# A nanobody against a bacterial DUF5069 protein

An aspartate projected from a helix of the target, a bacterial DUF5069 domain-containing protein, with histidines nearby and an alanine-rich surface alongside. The starting nanobody was modelled over this site. None of these binders was made or assayed, and all structures and binding effects are predictions.

Target sequence: MVGDLEWVARMSDKARAQANGTIGEYIYPCPADKRCLEALELDPEAFKAIAVAAHGDDDLLHAVKSASPAIREGRHEFSTARK

Starting nanobody: QVQLVESGGGLVQPGGSLRLSCAASGSSSILIAMGWYRQAPGKQRELVAHIFSDGYTNYADSVKGRFTISRDNAKNTVYLQMNSLKPEDTAVYYCNEGSLRVYRGGRPVYEYENSWGQGTQVTVSS

Here is the predicted structure of the unmutated complex.
């Protein structure tokens, strides 16, 4: 399951670093980032803008929940455990 | 495109209250958050409070316990109740909406958009 808080937070760190030119050799979006964003139905540039605007990790989580068409329409959840 | 209309600013004495309103119209965008930023002369704009479409709220530390943000989903309107106002709350208050704009075509393209009102002055002075 992709899209838990920990992964989204790590992905946001890379996105912010890319936006301010400090990403170095890390890649945004990497293949795992792409899978996460596809599940959320968010473009990489849209997620980056959300990450730059967020005021902390809780803010980021709720921004993604509000933005993601997949979450809003029930196709995806931020759960790490189901069964 | 979203249009934001603020109201409710003004002059008030320390300890007083004001209620700001911001109505959003004209959008087919997916709402992420609405809220308020403020800017005093010579200072950078700072977050005051915002509310996400899922209902989560976040406040600047300097206003916690004094300000309350709320949203009327039916009217696409956000309110900021400002109590116990202090001179340091003096600023221009800007309504803001963060949203995803959906472009036309077969495959939708989502673009993050910040929309801003023109601002309303709040002055807290004796």
């Amino acid at each position: 399951m992709v899209g838990d808080l920990e992964w989204v937070a790590r992905m946001s760190d890379k996105a912010r670093a890319q936006a301010n030119g400090t990403i170095g050799e890390y890649i945004y979006p990497c293949p795992a980032d792409k899978r996460c964003l596809e599940a959320l139905e968010l473009d990489p540039e849209a997620f980056k803008a959300i990450a730059v605007a967020a005021h902390g990790d809780d803010d980021l989580l709720h921004a993604v929940k509000s933005a993601s068409p997949a979450i809003r329409e029930g196709r995806h959840e931020f759960s790490t455990a189901r069964k | 495109q979203v249009q934001l209309v603020e109201s409710g600013g003004g002059l008030v004495q320390p300890g007083g209250s004001l209620r700001l309103s911001c109505a959003a119209s004209g959008s087919s965008s997916i709402l992420i958050a609405m809220g308020w930023y403020r800017q005093a002369p010579g200072k950078q704009r700072e977050l005051v409070a915002h509310i996400f479409s899922d209902g989560y709220t976040n406040y600047a530390d300097s206003v916690k316990g004094r300000f309350t943000i709320s949203r009327d989903n039916a009217k696409n309107t956000v309110y900021l109740q400002m109590n116990s106002l202090k001179p340091e709350d003096t600023a221009v208050y800007y309504c803001n909406e963060g949203s995803l704009r959906v472009y036309r075509g077969g495959r939708p393209v989502y673009e993050y958009e910040n929309s801003w009102g023109q601002g309303t002055q709040v002055t807290v002075s004796s």

Residues are numbered sequentially along each chain, not by an antibody scheme. The binder's CDR2 loop met that aspartate, Asp59, along with target His62 and Ser66. CDR1 and CDR3 covered the neighbouring, largely nonpolar surface, and the framework reached target His55. Each mutant was made from the working design, the best so far, and compared with it.

## CDR2 along the target helix

Binder Tyr56, which lay against target Asp58 and His62, was mutated to Thr. Predicted binding was greatly reduced. The mutant could not be placed reliably on the target, so its contacts were unknown, but threonine was probably too short to replace the ring.

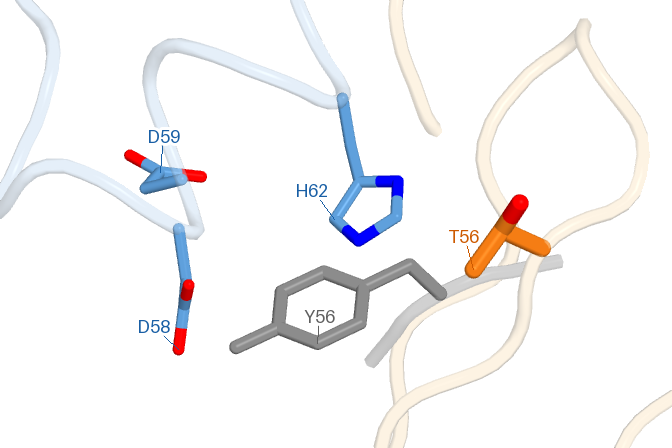
Tyr56 to Thr, with the old side chain gray, the new one orange, and target Asp58, Asp59 and His62 blue. Here and below, any dashes link polar atoms that lie close in one sampled model; the text goes by what most predictions agree on, which may be fewer bonds.

Ser53 to Thr added a methyl group to a binder residue that hydrogen-bonded to target Ser66. Predicted binding was essentially unchanged, and serine stayed. Threonine preserved the bond and added one involving the backbone, suggesting that the methyl was tolerated but offered little.

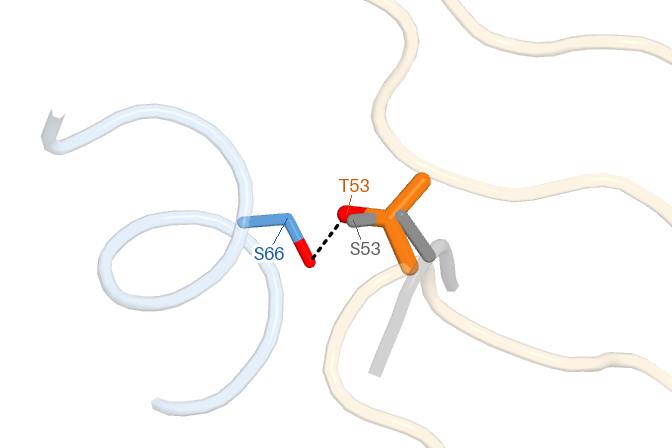
Ser53 to Thr, beside target Ser66.

Tyr56 to Gln put a flexible amide in place of the binder ring resting on target Asp58 and His62. This mutant scored far below the working design. No dependable binding arrangement emerged, and polarity alone seemed a poor substitute for tyrosine's flat face.

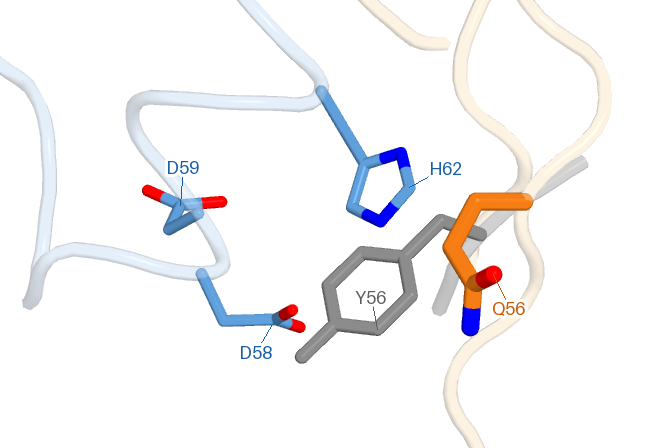
Tyr56 to Gln, with target Asp58, Asp59 and His62.

## CDR3 over the nonpolar patch

Binder Leu100, in contact with target Ala67, was mutated to Met. Predicted affinity rose, and this mutant became the working design. Methionine touched the same alanine, so the contacts did not explain the gain, though an unbranched, flexible chain may have settled better onto this hydrophobic surface.

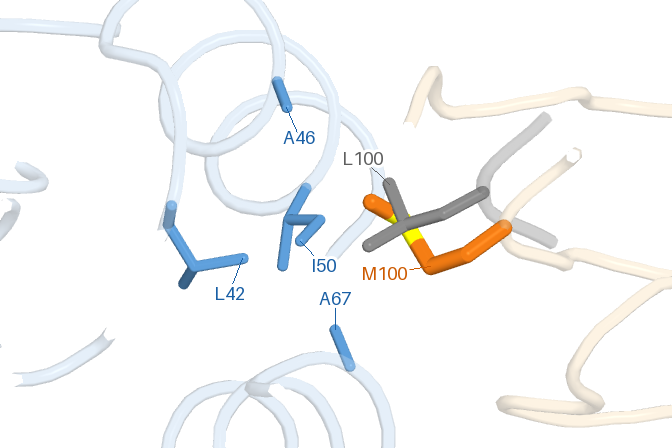
Leu100 to Met, among target Leu42, Ala46, Ile50 and Ala67.

## Rings and hydroxyls in CDR2 and CDR3

Tyr56 to His gave the binder a smaller, more polar ring where tyrosine had covered target Asp58 and His62. The modelled interface deteriorated sharply. Histidine hydrogen-bonded to both but packed only against His62. Binder Ile32 also lost target Ile50, and binder Met100 shifted from target Ala67 to Ala46. The new bonds apparently could not repay the lost packing.

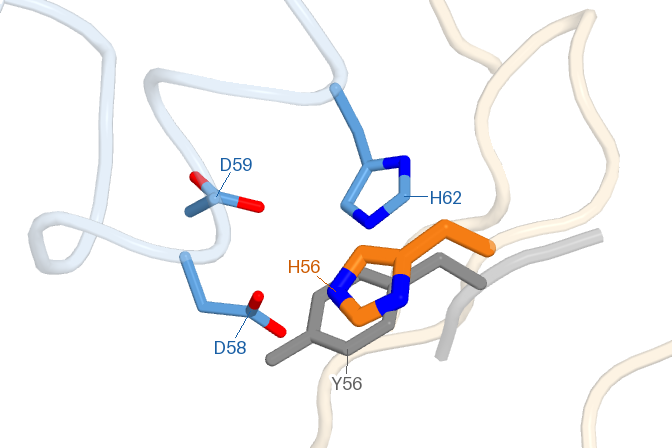
Tyr56 to His, facing target Asp58, Asp59 and His62.

In CDR3, Tyr110 to Gly removed a side chain that leaned on target Pro69. The mutation was computed to be unfavorable. Glycine only grazed target Glu45, Ala46 and Ala49, while binder Pro108 took up contact with target Leu42 and Pro69. Binder Ile32 and Tyr112 both lost target Ile50, suggesting that the ring had helped position the loop and its neighbours.

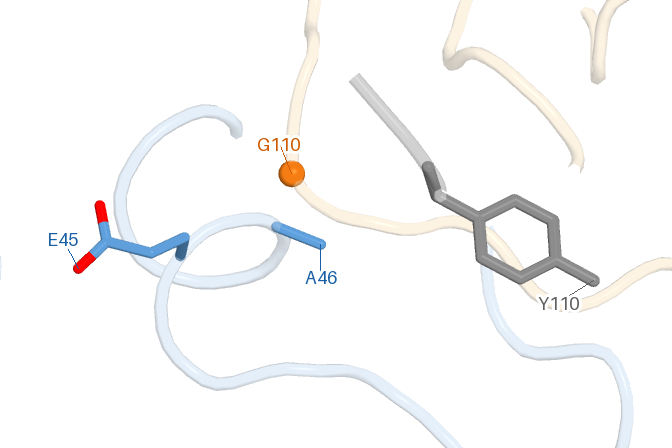
Tyr110 to Gly near target Glu45 and Ala46, with the old binder superimposed on the new pose.

Ser53 to Gly took away the binder hydroxyl that bonded to target Ser66. Predicted affinity fell. Gly53 and binder Asp54 formed backbone hydrogen bonds with Ser66, but binder Asn58 stopped packing against target Asp59. Since threonine had been tolerated, a hydroxyl probably helped here, although glycine's flexibility may also have carried a cost.

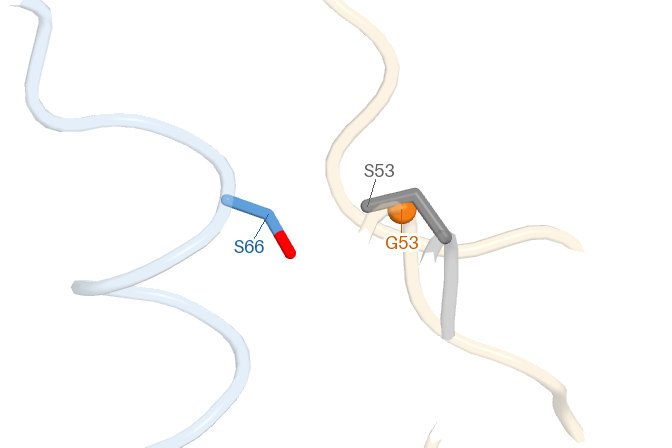
Ser53 to Gly, next to target Ser66.

Tyr56 to Phe removed only the hydroxyl from the binder ring lying on target Asp58 and His62. The mutant scored below the working design. Phenylalanine kept both packing contacts, which may explain why it cost less than threonine, glutamine or histidine. The hydroxyl appeared to matter too, though no contact showed why.

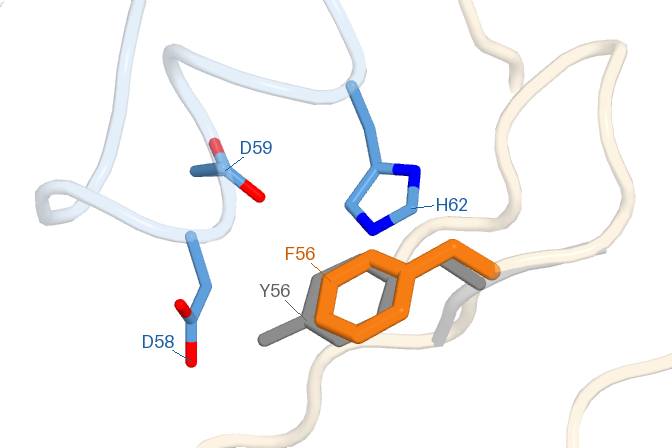
Tyr56 to Phe, alongside target Asp58, Asp59 and His62.

Binder Phe52, seated against target Asp59, His62 and Ala63, was mutated to Tyr. Predicted binding was strongly reduced. Tyrosine retained the packing and hydrogen-bonded to Asp59, but binder His50 lost its own bond to that aspartate. The added hydroxyl may have displaced a better-placed partner.

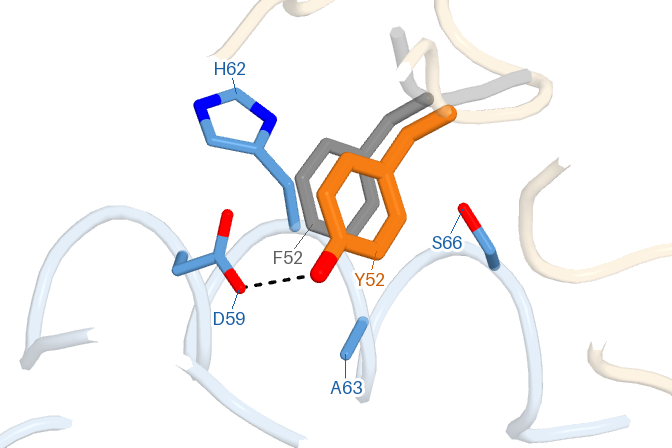
Phe52 to Tyr, with target Asp59, His62, Ala63 and Ser66.

Tyr112 to Ile replaced the CDR3 ring that covered target Ala49 and Ile50. Predicted affinity fell steeply. The binder's position became uncertain, leaving no contacts to interpret. Isoleucine is hydrophobic, but its short, branched shape perhaps could not span the same surface.

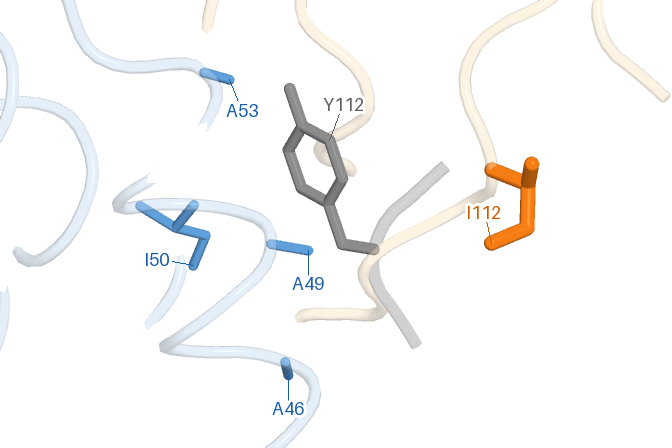
Tyr112 to Ile, overlaid on the earlier design's pose, with target Ala46, Ala49, Ile50 and Ala53.

Phe52 to Ser exchanged the binder ring over target Asp59, His62 and Ala63 for a small polar group. This was computed to be highly unfavorable. Serine scarcely reached His62, and binder Asn58 lost both its bond and its packing with Asp59. Taken with the tyrosine mutant, this suggested that position 52 needed nonpolar bulk that left the aspartate's partners undisturbed.

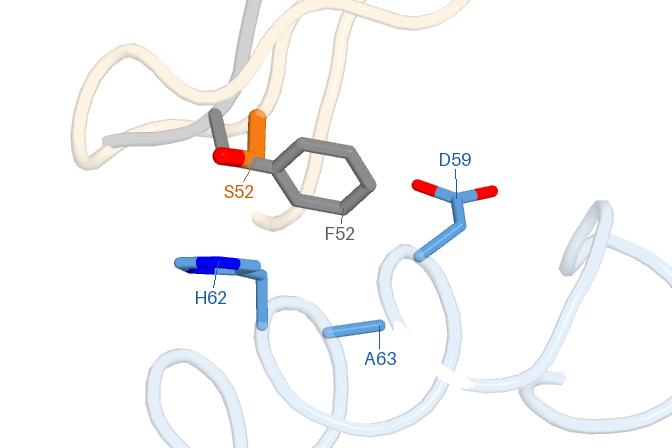
Phe52 to Ser, opposite target Asp59, His62 and Ala63.

## Polar positions across the loops

Binder Glu111, which had no persistent contact with the target, was shortened to Asp. The modelled interface deteriorated. Aspartate brushed target Ala46, while packing was lost between binder Ile32 and target Ile50 and between binder Tyr37 and target His55. With the charge conserved, an indirect effect on the shape of CDR3 seemed plausible.

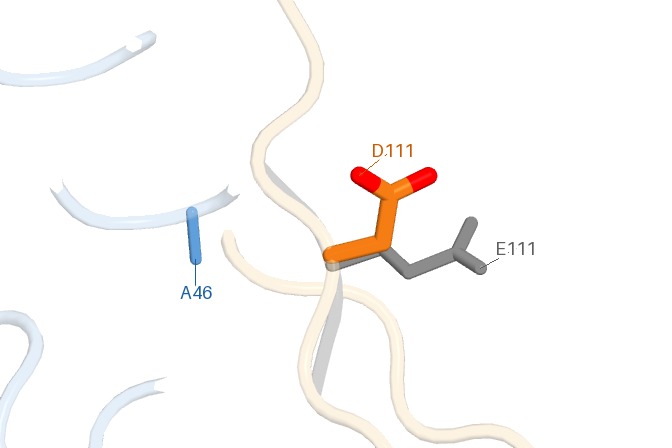
Glu111 to Asp, near target Ala46.

Binder Asn58, which both hydrogen-bonded to and packed against target Asp59, was mutated to Phe. The mutant scored far below the working design. Phenylalanine made only glancing contact with Asp59, binder Tyr56 lost target Asp58, and the CDR3 contacts shifted. The likely cost was leaving a carboxylate beside a ring that could not replace the amide's hydrogen bond.

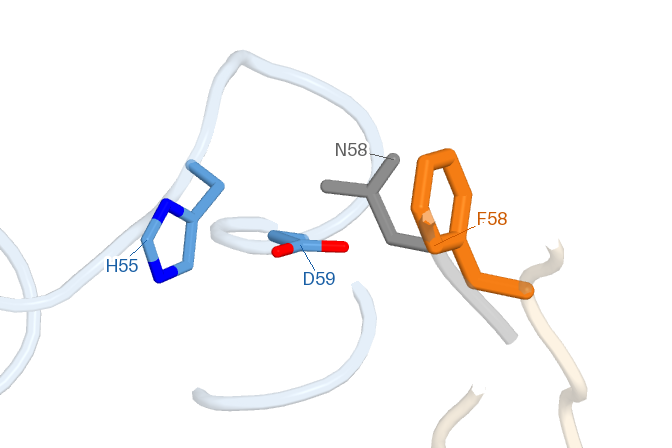
Asn58 to Phe, with target His55 and Asp59.

Tyr56 to Arg introduced a positive charge where the binder ring had met target Asp58 and His62. A large fall in predicted affinity followed, and no trustworthy pose was found. Despite the nearby aspartates, a flexible cation apparently could not stand in for tyrosine's shape.

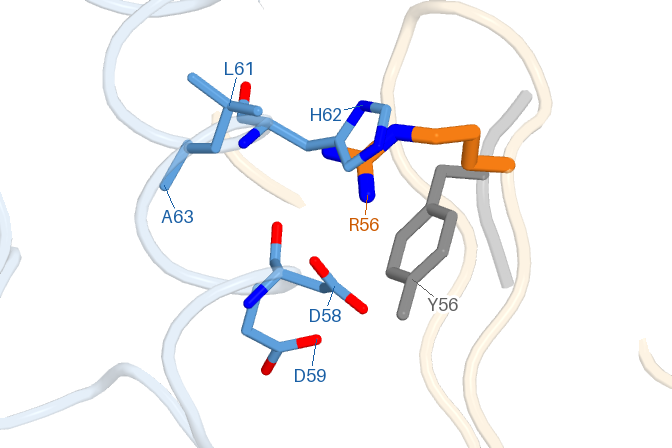
Tyr56 to Arg, overlaid on the earlier design's pose, with target Asp58, Asp59, Leu61, His62 and Ala63.

Binder Tyr110, resting on target Pro69, was mutated to Arg. Predicted binding was greatly reduced. Arginine still touched Pro69 and added packing and a backbone hydrogen bond with target Asp43, so the contacts did not account for the loss. Because it fared worse than glycine, arginine may have brought a penalty of its own, perhaps from partly burying its charge.

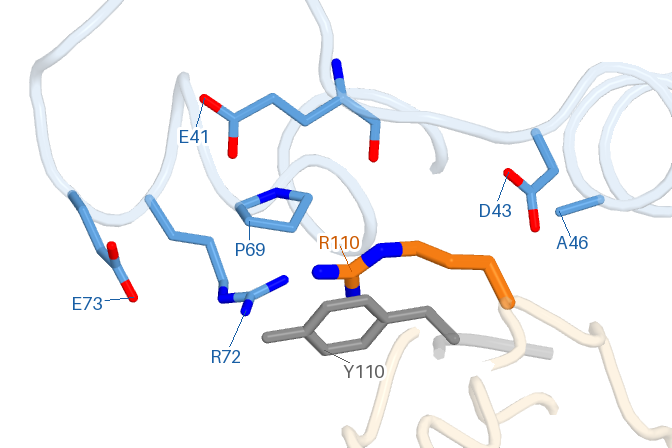
Tyr110 to Arg, amid target Glu41, Asp43, Ala46, Pro69, Arg72 and Glu73.

## The base of CDR3

Gly98 to Glu added an acidic side chain at a binder position with no lasting target contact. The modelled interface improved, and Glu98 joined Met100 in the working design. Glutamate only skimmed target Ala53, too little to explain the gain. Replacing a flexible glycine may have steadied the loop.

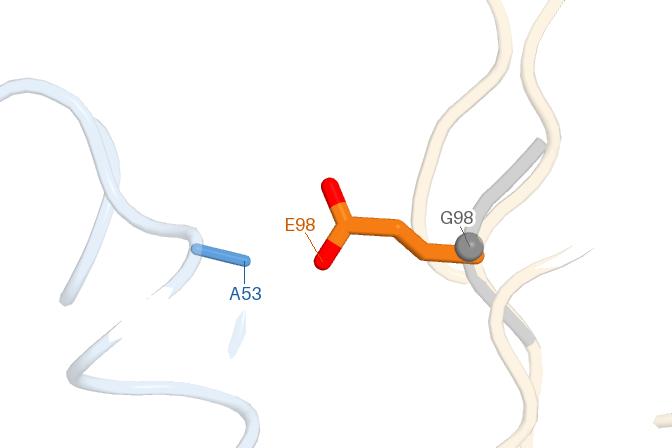
Gly98 to Glu, beside target Ala53.

Glu98 to Arg reversed the charge of the binder residue that lightly touched target Ala53. Predicted affinity fell, and glutamate was kept. Arginine packed against Ala53 and formed a salt bridge with target Asp59, but binder His50 and Asn58 lost their hydrogen bonds to that aspartate. As with Tyr52, a new partner for Asp59 seemed to cost more than it supplied.

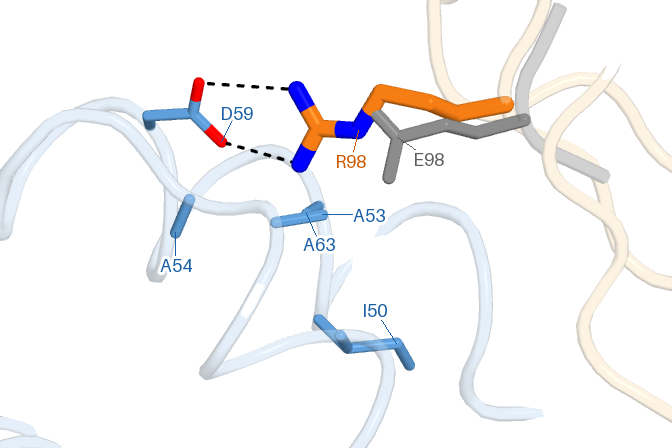
Glu98 to Arg, with target Ile50, Ala53, Ala54, Asp59 and Ala63.

## The whole interface

The best design carried Leu100 to Met and Gly98 to Glu. It scored far above the starting nanobody, and its interface was predicted with confidence.

Final nanobody: QVQLVESGGGLVQPGGSLRLSCAASGSSSILIAMGWYRQAPGKQRELVAHIFSDGYTNYADSVKGRFTISRDNAKNTVYLQMNSLKPEDTAVYYCNEESMRVYRGGRPVYEYENSWGQGTQVTVSS

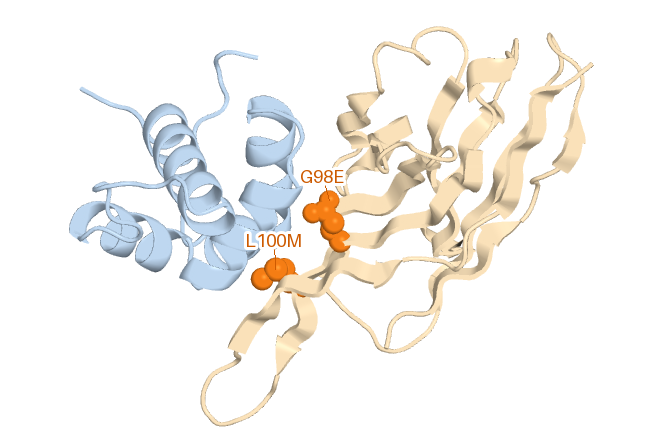
The final complex, with the target pale blue, the binder pale orange, and the changed side chains Glu98 and Met100 as orange spheres.

The predictions favored a binder whose CDR2 laid Phe52 and Tyr56 against the helix around target His62, with His50 and Asn58 hydrogen-bonding to target Asp59 and a small hydroxyl side chain at position 53 meeting target Ser66. In CDR3, they favored Tyr110 on target Pro69, Tyr112 over target Ala49 and Ile50, and a flexible, hydrophobic methionine at position 100 by target Ala67. Glutamate was preferred at binder positions 98 and 111, although it made little direct contact. The CDR1 and framework contact residues were never varied, so their importance remained open.

The predictions disfavored replacing any of the tested aromatic residues, even with close relatives, and adding partners for target Asp59 at the expense of its existing bonds. On this surface, an extra hydrogen bond or salt bridge was not enough to raise predicted affinity.